# Fitting a nanobody to a DUF995 protein

A binder for this site has a mixed chemical problem to solve. The target, a DUF995 domain-containing protein from Alphaproteobacteria, presents strands where greasy and polar side chains lie together, beside a loop of prolines, alanines and charged residues. Covering the greasy parts risks burying polar groups without a partner.

Target sequence: MFRTLMITATAVLFSTAAFADPMATRYDNTTVITNAKGEVTKIHYNKDNTFEAMGPQGTMKGTWAITDGTLCLTQTEPAPAADAKPICNPVAEHAVGDKWEMGEGDAKVMIELVAGR

Starting nanobody: QVQLVETGGGLVQTGGSLRLSCKASGRTFSINLVGWFRQAPGKERDFVAKILVLYGVETYADSVKGRFTISRDNASNMVYLLMNNLKPEDTAVYYCAAGLAGSLVNDYIFDYDYWGQGTQVTVSS

In silico complex, binder last:
Amino acid sequence: MFRTLMITATAVLFSTAAFADPMATRYDNTTVITNAKGEVTKIHYNKDNTFEAMGPQGTMKGTWAITDGTLCLTQTEPAPAADAKPICNPVAEHAVGDKWEMGEGDAKVMIELVAGR
Amino acid sequence: QVQLVETGGGLVQTGGSLRLSCKASGRTFSINLVGWFRQAPGKERDFVAKILVLYGVETYADSVKGRFTISRDNASNMVYLLMNNLKPEDTAVYYCAAGLAGSLVNDYIFDYDYWGQGTQVTVSS
């Protein structure tokens, strides 16, 4: 018996996760990025498409957007140059407590989604 | 709107060390990608090292790993390239470059929006 009529009607409605927000688990939590030297960048992503980042080279604030599986950060503080470009990296959905890697070789970072702020 | 000026080049013996400096000036803003490139006579401009500022991630060409170190002083907008155990094949004009964007997954020369005039490094036998 299916949860969604017409064939898994109700359960199928939840299987439309193709439109799910891959950022949803980040909004109340902290994305922690650790580089090969053990230096940490902490990023808070907000549902209103803003972010705050605190990293080894200083603090940044701005806005974020997703285009075609790519998460792009556009800086607003410190004030950017008029020709500034977004910082873009692949993005995927993750659960709180997940750890994953991005980058290659010595450029590899560990990313963890940590509960709370 | 950003100017980059390299200093610290010169003549050094094989096995020696140099530290290159790059001063960024102009509009105050966050530079998110800084790198060093080099060009020997008759050759293409080659990647040496970069730093992604937001993450502090450093990347090096295989030919310089373990010998060269890139660093950045956030307070002074200075970028450095410490070059140890220099070899004659390191002889080149070294360029500082800066990009307003960058990512963890690529290393394209076209990601650099601003370039310095270069500083000559000559490593003698």

Both chains are numbered sequentially, without an antibody numbering scheme. Every structure here is computed, and every gain or loss in binding is a model's prediction rather than a measurement. Each design modifies the template, meaning the best sequence so far, and is compared with it.

## F29S/Y55F

What happens when CDR1 gives up an aromatic ring and CDR2 a hydroxyl?

Result: The design is predicted to bind more tightly and becomes the template. F29 lay against target A79 and P80; serine instead hydrogen-bonds to the A79 backbone and, through its own backbone, to target Q75. F55 loses tyrosine's bond to target N89, but keeps its contacts with I33 and N35 and adds packing against T41. Either change could be responsible.

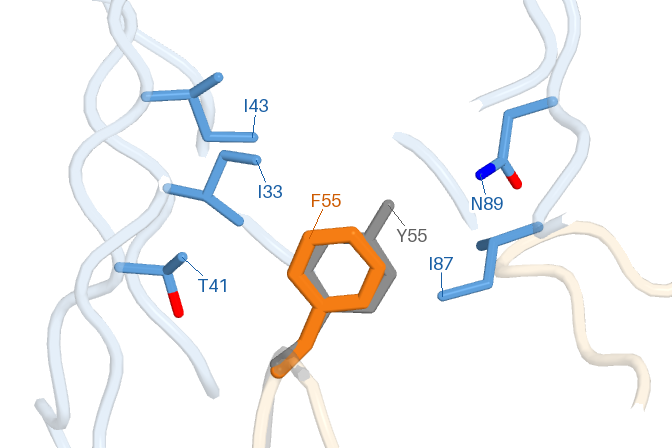
Y55F near target I33, T41 and N89, with the old side chain gray, the new one orange and target residues blue. Throughout, dashed lines are the polar contacts of just the one model drawn; the discussion ignores those that don't recur across predictions.

## G56S/E58Y

How does CDR2 take a serine for its glycine and a tyrosine for its glutamate?

Result: Predicted binding is about the same, so the template stays. S56 keeps the backbone bond to target N35 and touches P56. Y58 gives up the salt bridge to target K37 but still rests against it, and hydrogen-bonds to Q57. Binder F55 loses its bond to N35, so gains and losses may cancel.

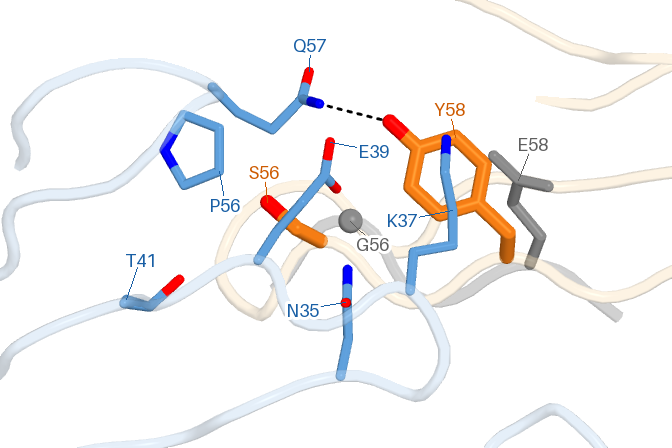
G56S/E58Y near target N35, K37, P56 and Q57.

## V53A/G102Y

What follows from a smaller side chain in CDR2 and a larger one in CDR3?

Result: By the model, this design is far less likely to bind. A53 hardly reaches target Q57, where valine sat snugly. Y102 leans on target I87, but glycine's backbone bond to C88 is gone, as are binder S103's bonds to C88 and N89. The ring may push CDR3 off this strand, though V53A could also contribute.

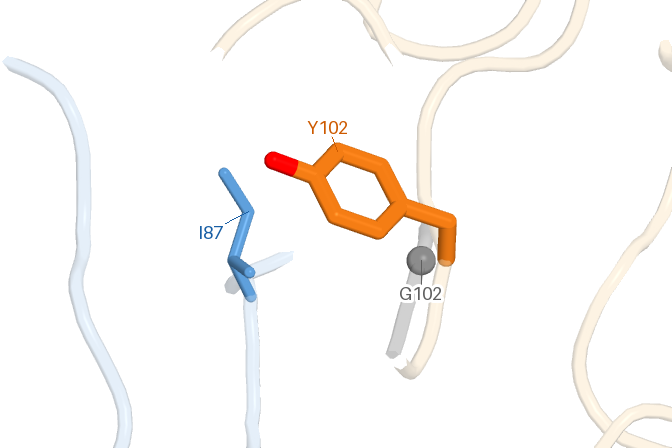
G102Y beside target I87.

## L100Y/N106R

How does CDR3 fare with an added ring and a positive charge?

Result: The pair is predicted to bind more weakly. L100 rested on target D83 and K85, whereas tyrosine shifts to A81 and A84. Binder N106 had no lasting contact, and arginine only grazes target C88. Binder S103 also loses its bond to C88, suggesting a disturbed loop.

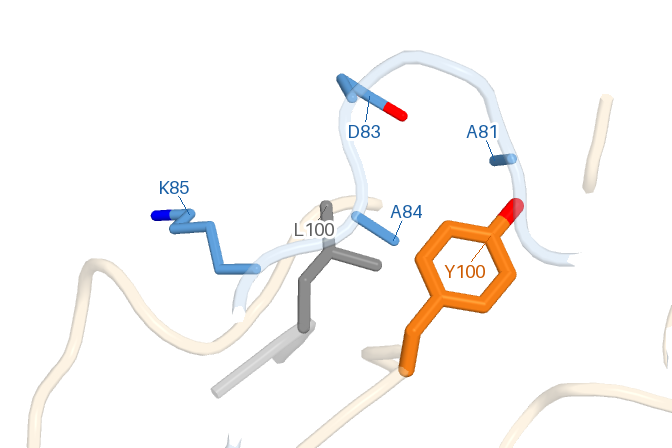
L100Y with target A81, D83, A84 and K85.

## L104D

Can an acid replace this CDR3 leucine?

Result: Binding becomes far less likely, by the model. L104 nestles against target N89, M102 and V109, with a backbone bond to N89. With aspartate, the model cannot place the binder reliably. A short, charged side chain probably pays heavily to shed water on this largely greasy patch.

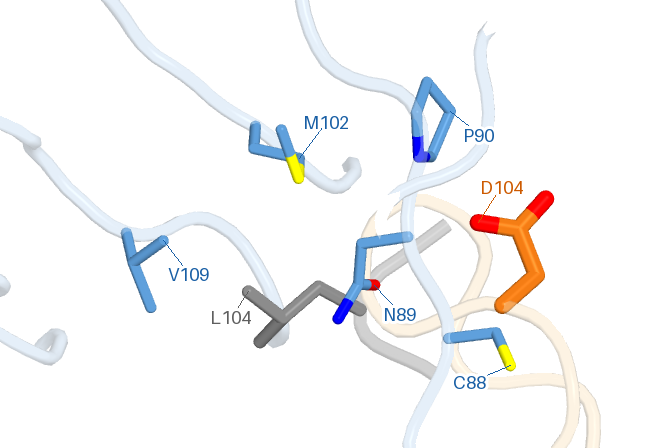
L104D laid onto the template's pose, near target N89, M102 and V109.

## E58K/V105I

What comes of reversing a CDR2 charge and lengthening a CDR3 valine?

Result: Predicted binding is much weaker. In the template, E58 pairs with target K37, and V105 lies against target P90 and M102. The variant has no dependable arrangement to inspect. Lysine might repel K37, or isoleucine might crowd its neighbors.

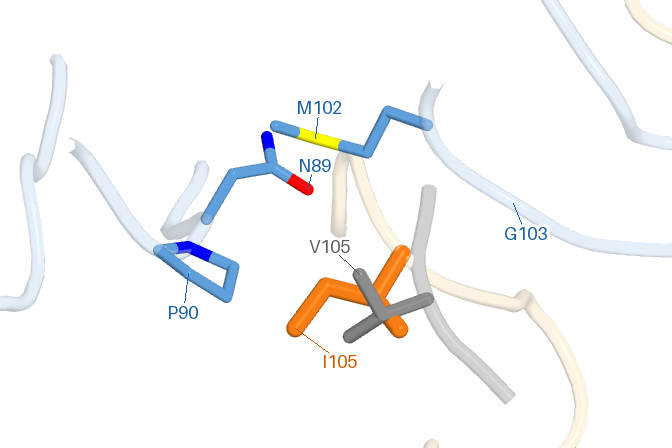
V105I laid onto the template's pose, beside target P90 and M102.

## E58L/L104F

Suppose CDR2 takes a leucine and CDR3 a phenylalanine?

Result: The model makes this design far less likely to bind. L58 loses the salt bridge and only brushes target K37, D106 and A107. F104 keeps all of leucine's partners. That points toward position 58, but the earlier tyrosine design lost the bridge without penalty, so the bridge alone is an incomplete explanation.

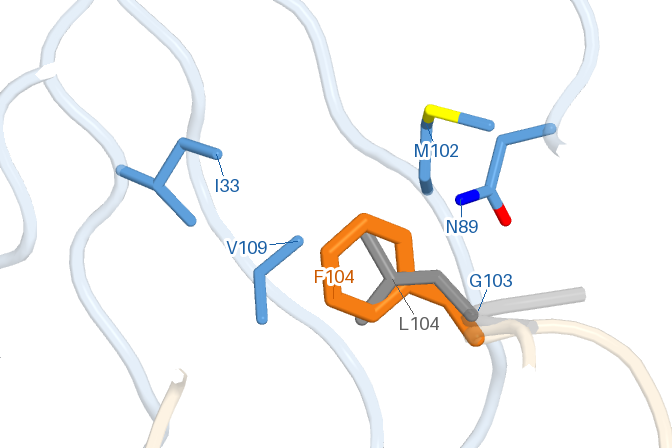
L104F among target N89, M102 and V109.

## G56W/L104R

What do tryptophan in CDR2 and arginine in CDR3 bring?

Result: The design is predicted to bind far more weakly. G56 bonded to target N35 through its backbone, and L104 covered target M102 and V109; now no trustworthy complex emerges. Tryptophan may be too bulky where serine was tolerated, and arginine brings charge to a greasy patch. Either could suffice.

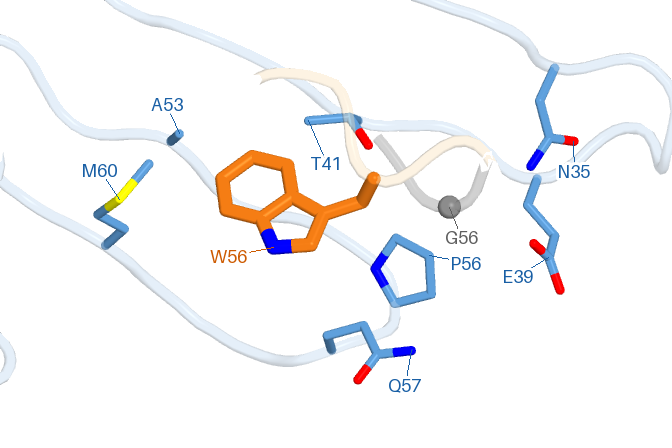
G56W near target N35, T41 and P56.

## R27I/N32D

What if CDR1 sheds a positive charge and gains a negative one?

Result: This design is less likely to bind, by the model. Position 27 still touches target A81 and position 32 still touches I87, so the contacts do not explain the drop. A carboxylate against isoleucine is one possible cost.

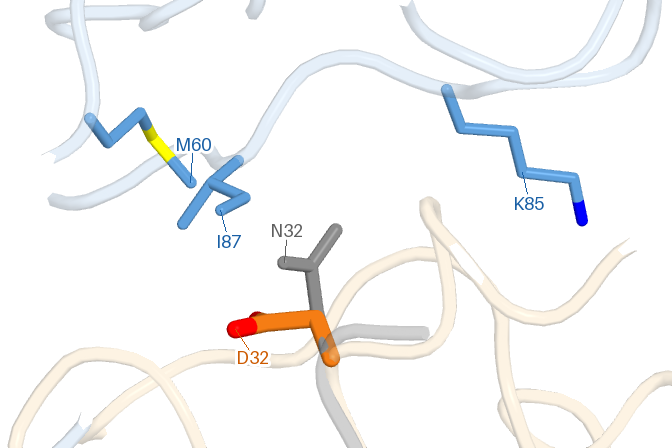
N32D with target M60, K85 and I87.

## S30N/D113E

How do slightly longer polar side chains fare in CDR1 and CDR3?

Result: Predicted binding weakens sharply. S30 hydrogen-bonded to the backbone of target A81 and touched A84; asparagine merely rests on A81. E113 scarcely reaches target K85, aspartate's salt-bridge partner, and binder Y114 loses its bond to target D83. These polar contacts seem to depend on side-chain length.

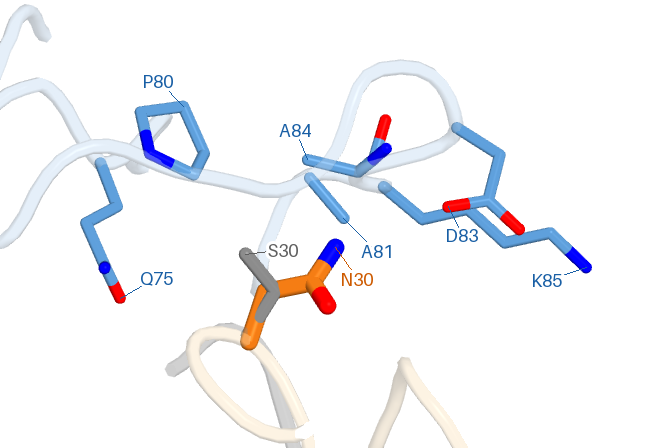
S30N beside target A81 and A84.

## V53I/L104V

What happens when CDR2 gains a carbon and CDR3 loses one?

Result: By the model, the design is much less likely to bind. I53 meets target Q57 as valine did. V104 keeps the backbone bond to target N89 and touches M102, but no longer packs against N89 or V109. Shorter reach is a plausible cause, though V53I may share the cost.

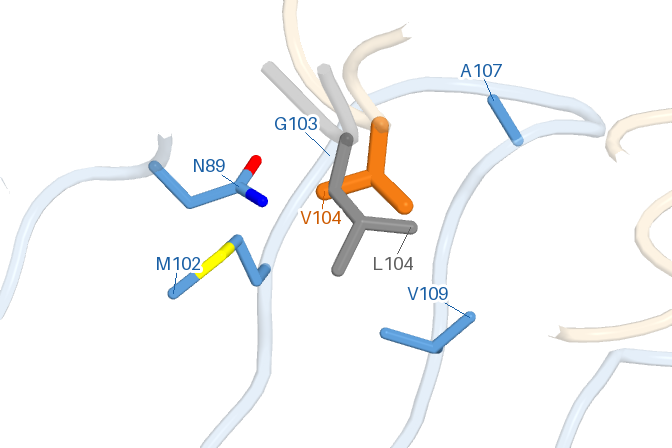
L104V with target N89, M102 and V109.

## S29T/N32H

How does CDR1 respond to an extra methyl and an imidazole ring?

Result: Binding is predicted to be tighter, and both changes enter the template. T29 keeps serine's bonds to target Q75 and A79 while adding contact with P78. H32 stays against target I87, as asparagine did, and gains a hydrogen bond to Q75. Each adds a contact while keeping the old ones, so both may help.

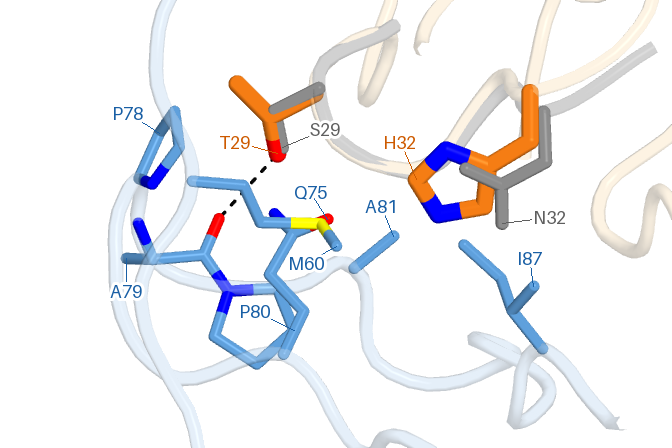
S29T/N32H with target Q75, P78, A79 and I87.

## T29S/L100F

What does serine back in CDR1 do alongside phenylalanine in CDR3?

Result: The model predicts weaker binding. S29 keeps its hydrogen bonds but loses target P78. F100 touches target A81 and A84 as well as leucine's partners, D83 and K85. Meanwhile, binder S30 slips off A84 and binder A101 off K85, so the ring's wider coverage may come at its neighbors' expense.

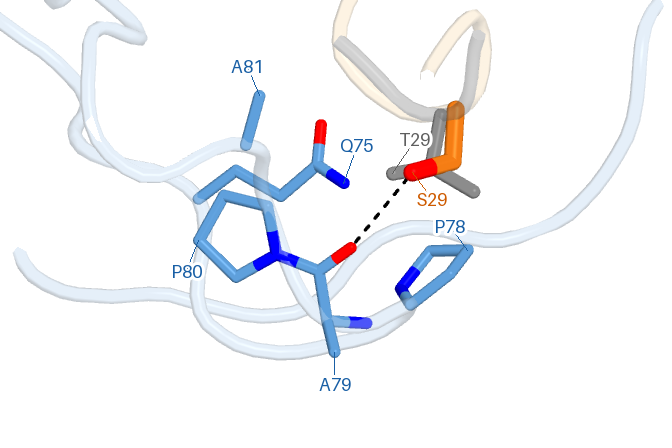
T29S near target Q75, P78 and A79.

## L100G

What if this CDR3 position has no side chain?

Result: The design is far less likely to bind, by the model. Leucine's packing against target D83 and K85 vanishes, and glycine only skims Q75. Over in CDR1, T29 loses both hydrogen bonds. As this is the only change, L100 appears to help seat both binder loops.

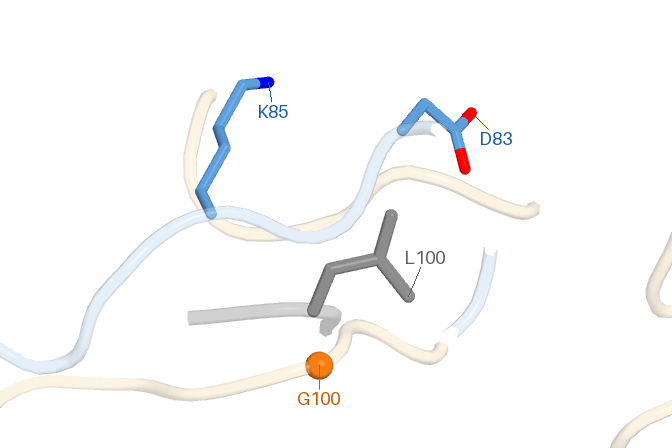
L100G beside target D83 and K85.

## R27L/L100K

How does moving a positive charge from CDR1 to CDR3 play out?

Result: Much weaker binding is predicted. L27 loses arginine's contact with target A81. K100 forms a salt bridge with target D83 but leaves K85, and binder Y114 loses its own bond to D83. Lysine may simply displace an existing partner, although R27L could matter too.

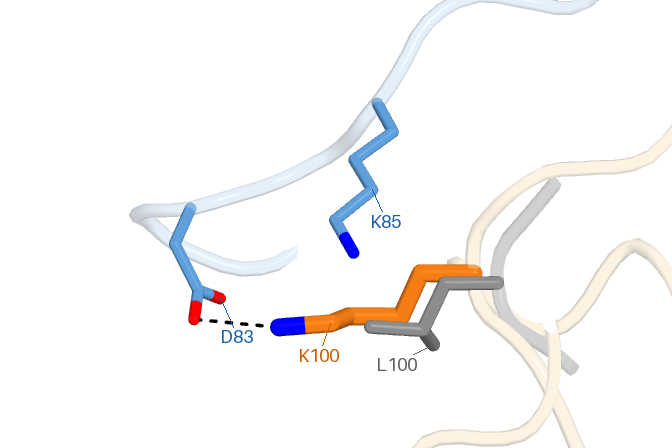
L100K beside target D83 and K85.

## G102A

What does one added methyl do in the middle of CDR3?

Result: This design is predicted to bind more tightly and becomes the template. In the preceding template, G102 only grazes target I87. A102 makes backbone-to-backbone hydrogen bonds with target P86 and C88, and binder L54 and F55 close onto I87. Alanine probably steadies the loop against the strand, without tyrosine's bulk.

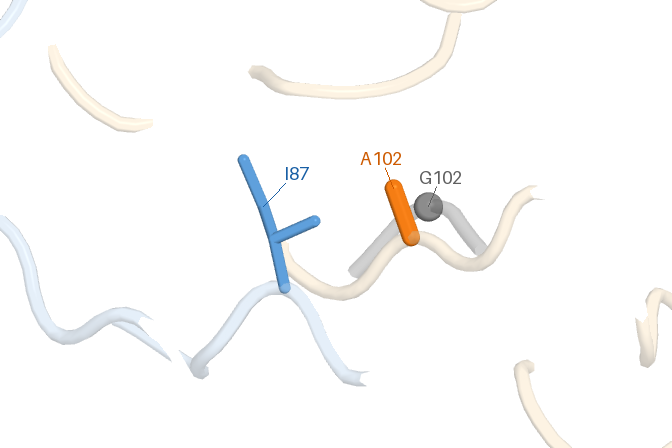
G102A beside target I87.

## What this target wants

The best design carries F29T/N32H/Y55F/G102A and is predicted to bind far more tightly than the start.

Final nanobody: QVQLVETGGGLVQTGGSLRLSCKASGRTTSIHLVGWFRQAPGKERDFVAKILVLFGVETYADSVKGRFTISRDNASNMVYLLMNNLKPEDTAVYYCAAGLAASLVNDYIFDYDYWGQGTQVTVSS

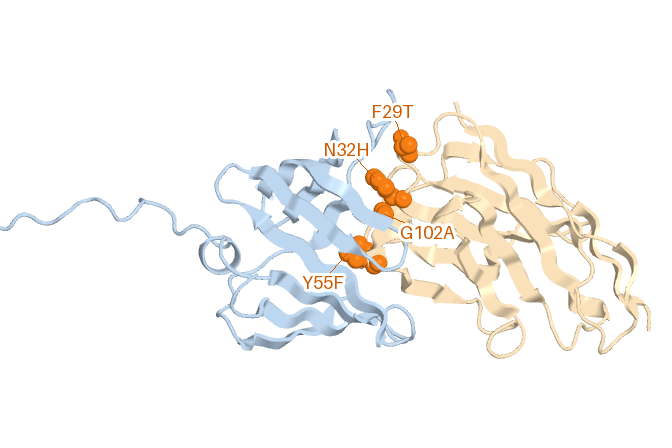
The final complex, with the target pale blue, the binder pale orange and side chains that differ from the start as orange spheres.

The predictions favor a CDR3 that follows the target's P86–N89 stretch closely: alanine at 102 for backbone pairing, S103 for hydrogen bonds, and L104 and V105 covering target M102, V109 and P90. Leucine is also favored at 100, against target D83 and K85, which pair with binder Y114 and D113 respectively. Every design replacing either leucine is predicted to bind more weakly, though only L100G and L104D test this alone.

In CDR1, the model favors small hydroxyl side chains, T29 and S30, against the target's P78–A81 loop, with H32 reaching target Q75 and I87. In CDR2, it favors nonpolar L54 and F55 over target I33, T41 and I87, a small residue at 56, and a side chain at 58 that stays against target K37, as glutamate and tyrosine do.

The predictions argue against charge at binder position 104 and stripping the side chain from 100. More tentatively, since these changes came in pairs, they disfavor large rings at 56 and 102, lysine at 58, and longer side chains at 30 and 113.